The starting design was a 75-residue helical minibinder modelled against a Bacteroidota 2-amino-4-hydroxy-6-hydroxymethyldihydropteridine pyrophosphokinase, an enzyme of folate synthesis.

Target sequence: MEQVYLGLGSNLGDRSANLEEAISQITTEVGELISSSSVMETPAWGFLGPPFFNKVIKIKTKLNPIELLQSLKGIEKKMGRLTKTKVEDGKPVYADRLIDIDILIYGFHEIESEELTIPHPAMLQRDFVMIPLREIVDEETWEWINRTQ

Starting binder: GLTPEERTVLDYSIALDEGAPGPRAYLEQMREEGADISDEEFEEYEAEMEAWKAEMDRPLKKYPKKIEKYKKLLQ

Structure prediction before any mutation:
Amino acid sequence: MEQVYLGLGSNLGDRSANLEEAISQITTEVGELISSSSVMETPAWGFLGPPFFNKVIKIKTKLNPIELLQSLKGIEKKMGRLTKTKVEDGKPVYADRLIDIDILIYGFHEIESEELTIPHPAMLQRDFVMIPLREIVDEETWEWINRTQ
Amino acid sequence: GLTPEERTVLDYSIALDEGAPGPRAYLEQMREEGADISDEEFEEYEAEMEAWKAEMDRPLKKYPKKIEKYKKLLQ
Repeated sequence: MEQVYLGLGSNLGDRSANLEEAISQITTEVGELISSSSVMETPAWGFLGPPFFNKVIKIKTKLNPIELLQSLKGIEKKMGRLTKTKVEDGKPVYADRLIDIDILIYGFHEIESEELTIPHPAMLQRDFVMIPLREIVDEETWEWINRTQ
Repeated sequence: GLTPEERTVLDYSIALDEGAPGPRAYLEQMREEGADISDEEFEEYEAEMEAWKAEMDRPLKKYPKKIEKYKKLLQ
């Protein structure tokens, strides 16, 4: 089992509900939730859009890095859909929302491939990652990511 | 100082000056990157983002001197 840190972000619809749904699917499909940061609201990065709610979580998983990436991409795709699967009192009910899930840290492994770079290549420059990460990261992991960068 | 709402408007104004892509361009990039977004979902997300832009444009047009003052203080 490896300890993994994930970044979660949502800027459309009910942002809090989107984060909680992503965590629920992660705990069902990927691994055990160990800790979760506070939510941080930040401006959208790189486009003109609503601010994000951001959170970092720590999980334990049996999935290797590629299996983890593919499972998380599956969750993102599922949640990137706004669906009208229910009609209540003649009105559509929307069930799915847009979510971003990033792998930040996977144990003490450095991975660089076409599909995946770990630790996440830009996280040290992103307050919406580093501030919530600092809330939950252990000191050994914190020292490791700062020495490797 | 600025309220949290005014800071959001300031950040938006800075992003405009820097030429950040708008809602449609961002959503097209996400779809190209593999997000499973239907045409209906695309239009609904775009509408939500455009409504947010309108909420930012309103105070920016109403208080342009205050926003420009704070932009200069960041330099």

The binder's first helix and the loop after it lay along the target loop from Pro43 to Pro51, where binder Pro21 formed a backbone hydrogen bond with target Leu48. Its second helix reached target Phe47 and Leu98, and its third ran from target Leu82 and Tyr94 across Leu12 to Pro51. All structures and outcomes here came from prediction and had no experimental confirmation.

A15F, P21Y and Y45M in the binder produced looser predicted binding than the start. Ala15 had grazed target Leu48, Pro21 had rested on target Gly46 and Phe47, and Tyr45 had covered target Leu12, Leu82 and Leu98. The design had no reliable placement, so the three replacements could not be judged separately.

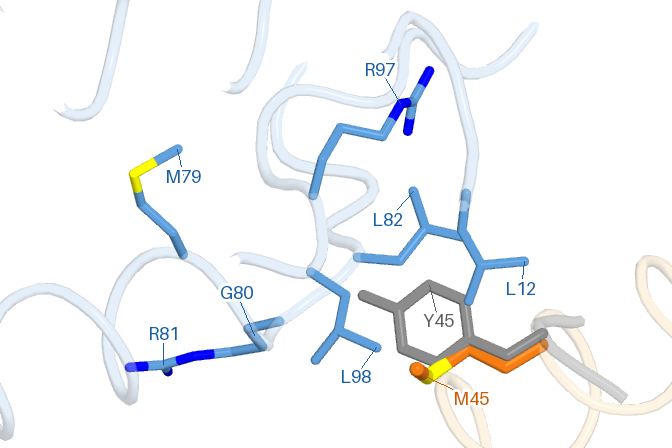
Y45M overlaid on the earlier pose near target Leu12, Leu82 and Leu98, with the old side chain gray, the new one orange and target residues blue. The close-ups each come from a single predicted structure, whose polar contacts are dashed; the text follows the consensus of the predictions, so the two can differ.

P23R with K53L appeared detrimental to predicted binding. Binder Lys53 had leaned on target Leu48, which Pro23, in the second helix, only brushed. The new position of the binder was uncertain, though a charged arginine may have suited this nonpolar spot poorly.

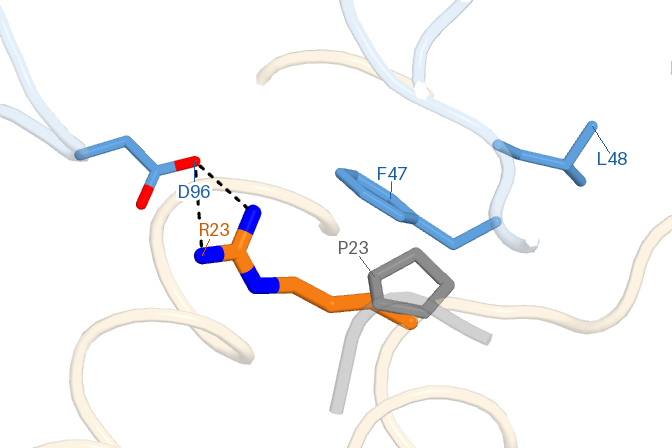
P23R beside target Phe47, Leu48 and Asp96.

For A15Q with E48M, predicted binding was higher, and this became the best design so far. Where alanine had offered little, binder Gln15 hydrogen-bonded to the backbone of target Ala44 and Gly46 and lay against Trp45. Binder Met48 stayed on target Leu12 but gave up glutamate's bond to the Gly13 backbone. An amide suits exposed backbone and methionine suits a leucine, so either replacement could have helped.

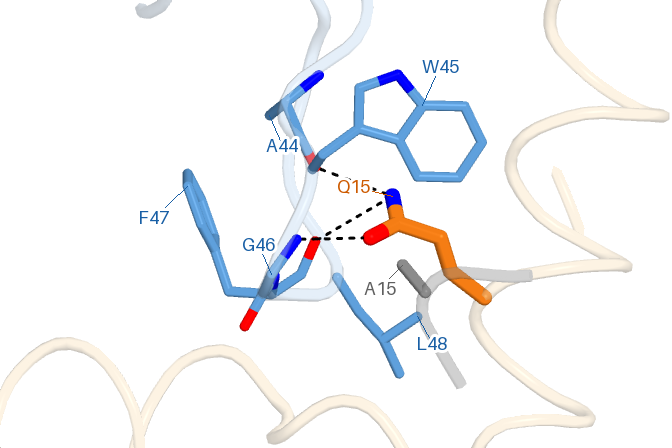
A15Q beside the target loop from Ala44 to Leu48.

Q15L with D36K was computed to be unfavorable. Leucine could not make binder Gln15's hydrogen bonds, and lysine put a positive charge where binder Asp36 had formed a salt bridge with target Lys77. Either might explain why no dependable pose emerged.

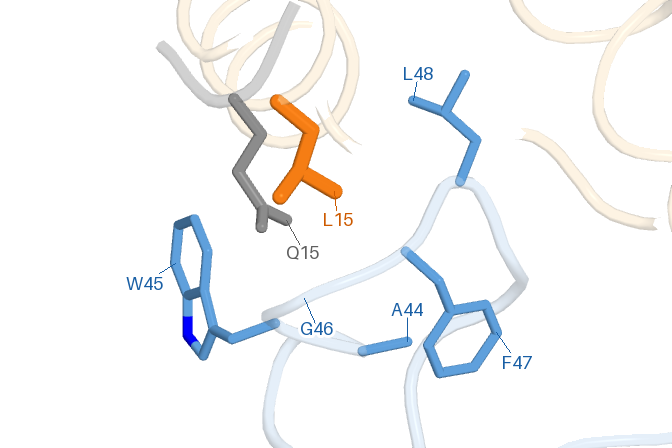
Q15L beside target Ala44, Trp45 and Gly46.

With P23L and E44W, predicted binding worsened sharply. In the best design so far, binder Pro23 only skimmed target Leu48 and Glu44 held no consistent contact. Those contacts did not explain why the complex became uncertain, although the added bulk may have been hard to accommodate.

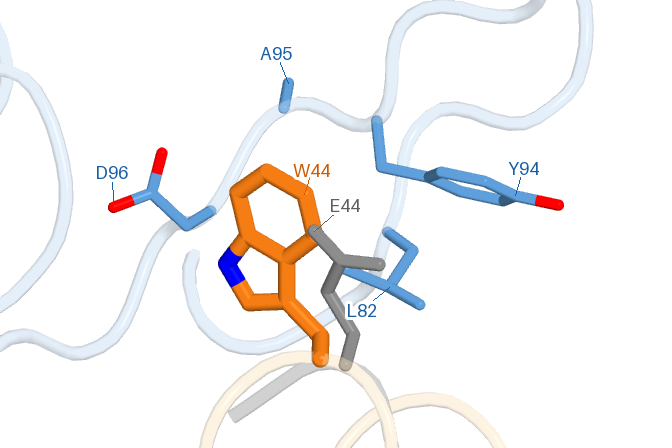
E44W overlaid on the earlier pose near target Leu82 and Tyr94.

L16W with A20I probably impaired binding, by a wide computed margin. Binder Leu16 and Ala20 had both pressed on target Leu48, with Ala20 also meeting Phe47. The model could not place this design convincingly, perhaps because larger side chains crowded a close fit.

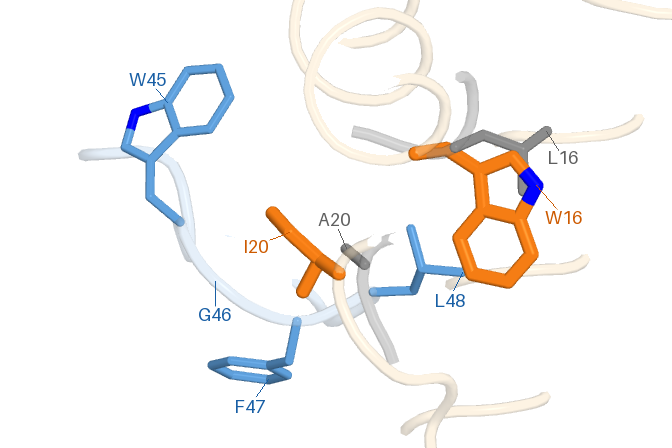
A20I and L16W overlaid on the earlier pose near target Phe47 and Leu48.

I37L and P59M produced tighter predicted binding than the best design so far, and both were kept. Neither binder position held a steady contact before or after. Elsewhere, binder Thr8 met target Pro51, Asp36 settled against target Lys77, and Glu40 hydrogen-bonded to target Tyr94. The effect was presumably indirect, perhaps through removing a proline from the third helix.

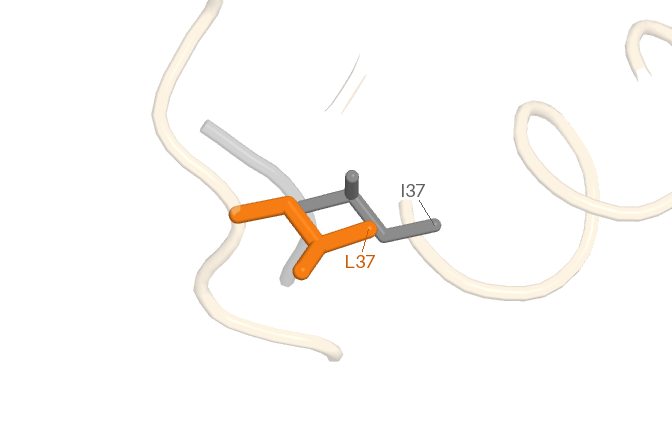
I37L, with no target residue close enough to draw.

G1S, A47K and A54E appeared beneficial to predicted binding and were carried forward. None engaged the target, although binder Glu40 gained packing on target Leu82, and Glu44 on target Tyr94. Charged residues suit an exposed helix surface, but the contacts offered no direct explanation.

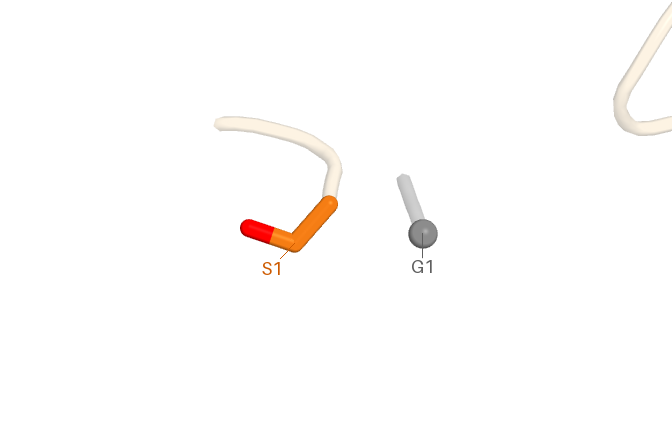
G1S, with no target residue near enough to show.

For D11N with P23A, predicted binding was lower. Binder Asn11 still lay on target Pro43, and Ala23 brushed target Leu48 as proline had. Despite some new packing on target Gly46 and Phe47, binder Gln15 lost its contact with target Trp45 and a hydrogen bond to the Phe47 backbone, and Glu40 left target Leu82. A small shift in seating may have been responsible.

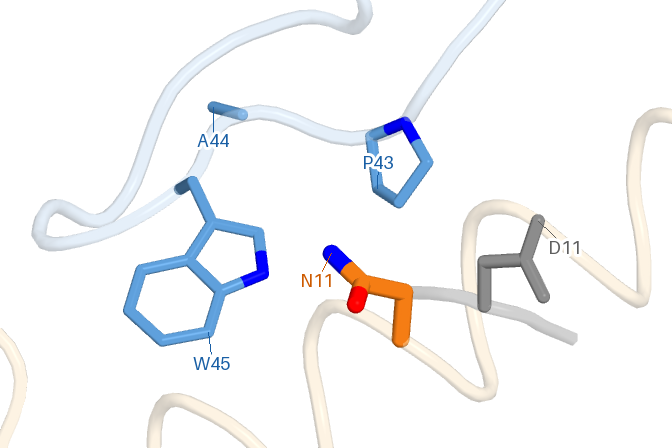
D11N beside target Pro43, Ala44 and Trp45.

L16M, A20L and E41R were strongly unfavorable in the prediction, and left no trustworthy pose. The first two again altered the binder's fit around target Leu48. Binder Glu41 had lain against target Arg81 and Leu82, bonding to the latter's backbone, so reversing its charge may have added repulsion.

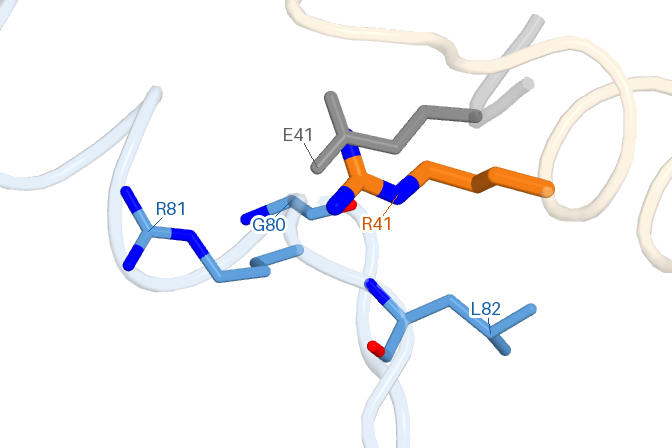
E41R beside target Gly80, Arg81 and Leu82.

With Y12G, Q29D and E44I, predicted binding worsened greatly and the binder's placement became unclear. Glycine removed the binder Tyr12 ring from target Leu48 and may have weakened the first helix. Binder Glu44 had rested on target Leu82 and Tyr94, whereas Gln29 had no regular partner.

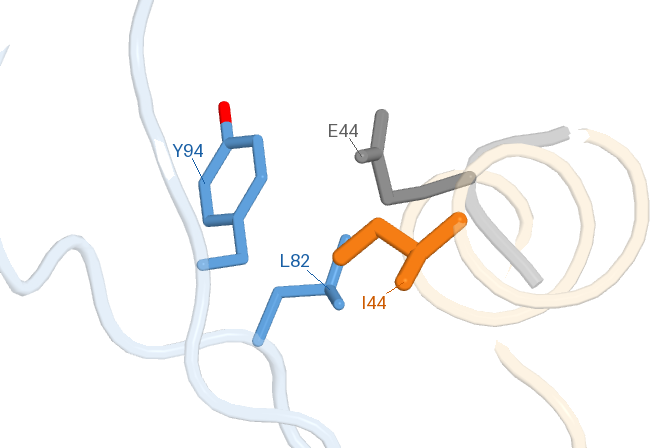
E44I overlaid on the earlier pose near target Leu82 and Tyr94.

Q15L, L16I and D36K probably impaired binding, with a large computed drop and no credible pose. As before, the binder lost the amide that bonded to the target backbone and the acid that paired with target Lys77. The extra replacement, a beta-branched isoleucine facing target Leu48, may have deepened the loss.

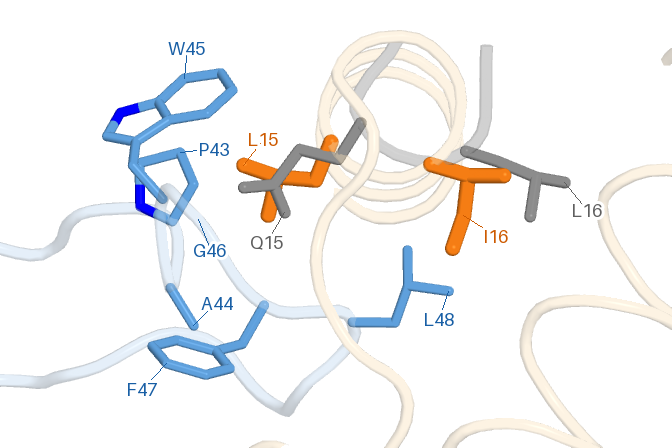
Q15L and L16I overlaid on the earlier pose along target Pro43 to Leu48.

T8I, F42I and K53R produced tighter predicted binding and became the best design so far. Binder Ile8 met target Pro51 as threonine had, Arg53 stayed on target Leu48, and position 42 remained out of contact. The new packing lay in the second helix, with binder Pro23 on target Phe47 and Met30 on target Asp100, which suggested a subtle reseating.

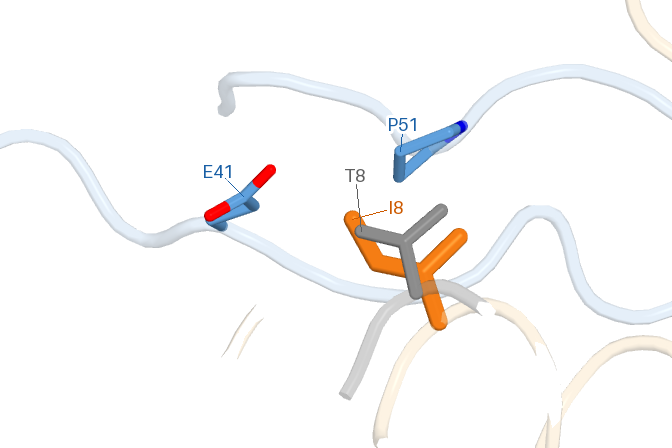
T8I beside target Glu41 and Pro51.

A35I with L37F appeared beneficial to predicted binding, and both were retained. In the binder's loop before the third helix, Ala35 had only grazed target Glu76, and Leu37 target Leu98. Now Ile35 lay against target Lys73, Glu76 and Lys77, and Phe37 against target Lys77, Gly80 and Leu98, although binder Asp36 lost its packing on Lys77. The larger nonpolar groups plausibly filled spare room along the carbon stems of the target helix's charged residues.

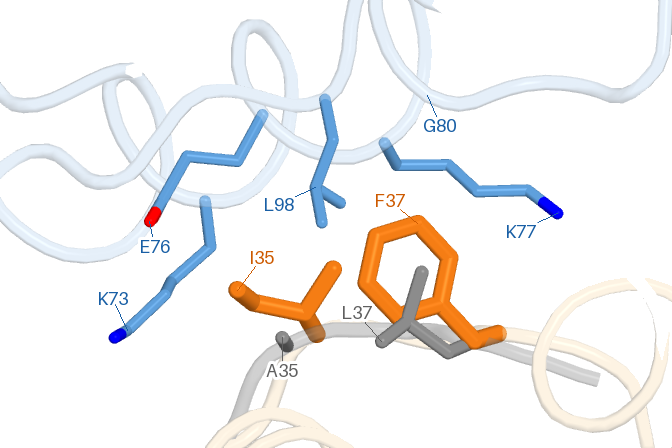
L37F and A35I against target Lys73, Glu76, Lys77, Gly80 and Leu98.

For I8V, A20R and Y45R, predicted binding was lower. Binder Val8 sat on target Pro51, and Arg20 added target Gly46 to alanine's contacts. Binder Arg45 kept tyrosine's packing on target Leu12, Gly80 and Leu98 and its bond to the Gly80 backbone, and gained a salt bridge with target Asp96. The added contacts did not explain the decline, but placing charges against nonpolar surfaces may have cost more than they returned.

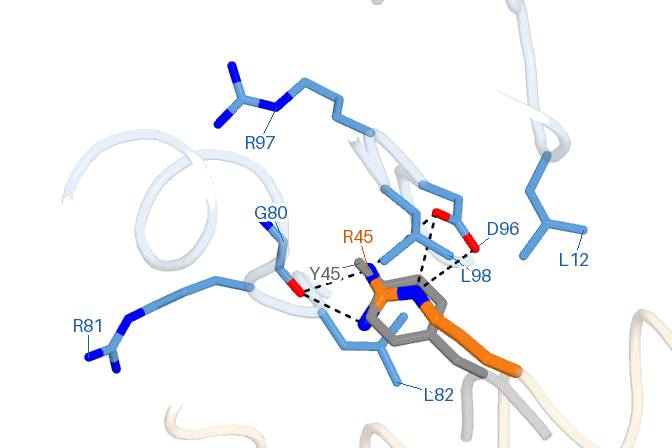
Y45R among target Leu12, Gly80, Asp96 and Leu98.

Q15L with P21F was predicted to be highly unfavorable, with no settled pose. Binder Gln15 had bonded to the backbone of target Ala44, and Pro21 had rested on target Phe47. Proline's rigidity may have held the binder loop in shape for its backbone bond with target Leu48.

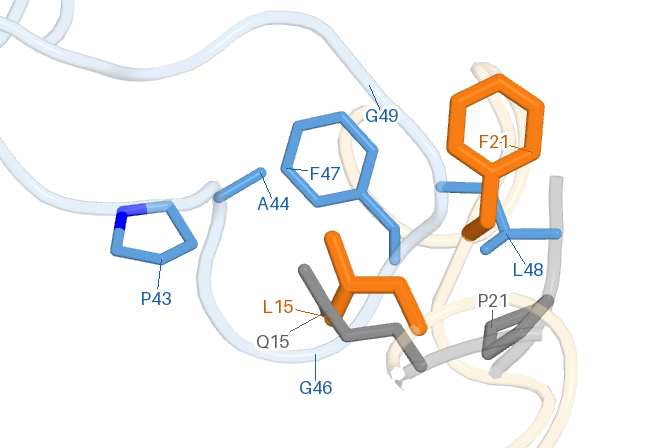
Q15L and P21F overlaid on the earlier pose near target Ala44, Phe47 and Leu48.

With Y26V, E33N and E44F, predicted binding worsened markedly. Binder Tyr26 had touched target Phe47 and Phe52 and hydrogen-bonded to Asp100, while valine kept only Phe47. Binder Asn33 remained marginal at target Lys73, and Phe44 added target Asp96 to its Leu82 and Tyr94 contacts. Binder Phe37 and Glu41 also let go of target Lys77. Losing tyrosine's reach and hydroxyl seemed the likeliest cause, though it was not isolated.

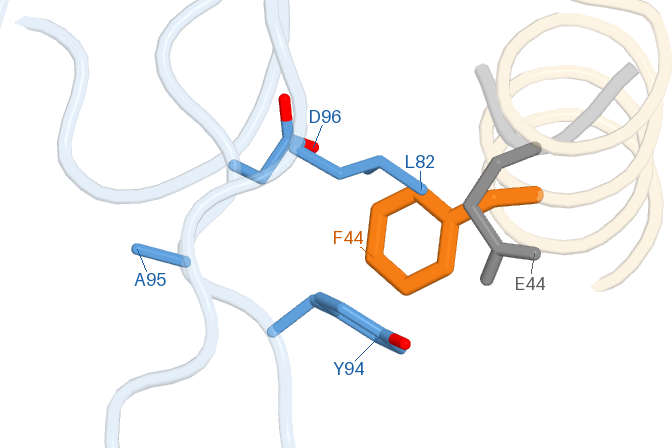
E44F beside target Leu82, Tyr94 and Asp96.

Q15M with Y45F probably impaired binding, and the computed loss was large. Each removed a binder group that bonded to target backbone: the amide at Ala44 and the hydroxyl at Gly80. The pose was unresolved, so whether the ring still covered target Leu12 and Leu98 was unknown.

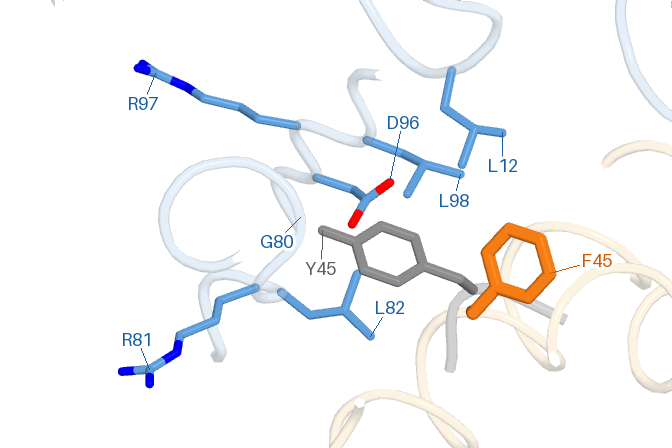
Y45F near target Leu12, Gly80 and Leu98.

Q15M, P23I and E40L produced much looser predicted binding than the best design so far. Besides losing the Gln15 amide, the binder changed Pro23, which had sat on target Phe47, and Glu40, which had sat on target Leu82. No reliable complex remained to separate their effects.

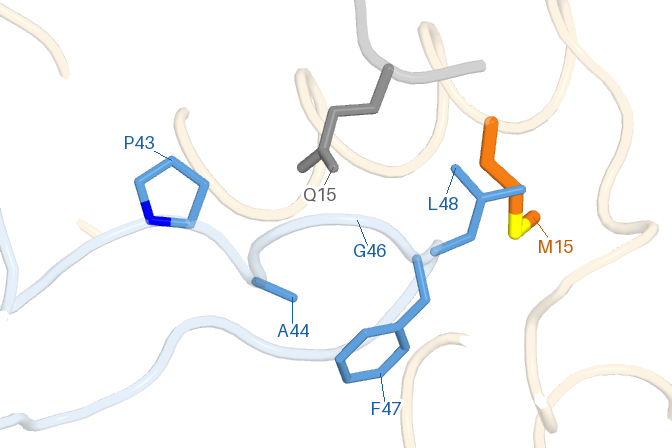
Q15M overlaid on the earlier pose near target Pro43, Ala44 and Gly46.

The best design overall was the one completed by A35I and L37F. It also carried G1S, T8I, A15Q, F42I, A47K, E48M, K53R, A54E and P59M. Its predicted binding was far better than the start's, and its interface was modelled with confidence.

Final binder: SLTPEERIVLDYSIQLDEGAPGPRAYLEQMREEGIDFSDEEIEEYEKMMEAWREEMDRMLKKYPKKIEKYKKLLQ

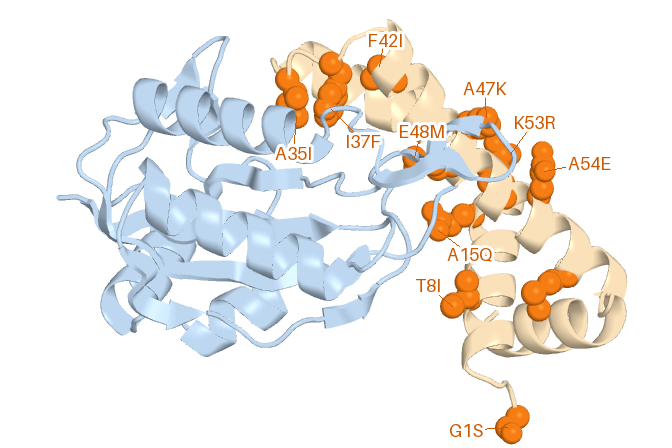
The final complex, with the target pale blue, the binder pale orange and side chains that differ from the start as orange spheres.

The predictions favored a close fit around target Phe47 and Leu48, supplied by binder Tyr12, Leu16, a small Ala20, and Pro21 and Pro23, with Trp52 over the neighboring target Pro50 and Pro51. They favored side chains able to bond to target backbone, namely binder Gln15 at Ala44 and Tyr45 at Gly80, and a long aromatic with a hydroxyl, binder Tyr26, reaching target Phe52 and Asp100. Larger nonpolar residues at binder positions 35 and 37 suited the target helix around Lys77, which also paired with an acid, binder Glu41. Binder Met48 and Met49 covered target Leu12.

The predictions disfavored designs with nonpolar replacements at binder positions 15 or 44, extra bulk at 20, loss of either proline, positive charge at 36 or 41, or loss of Tyr26 or Tyr45. Because replacements always came in groups, these were patterns across designs, with no single residue's share established.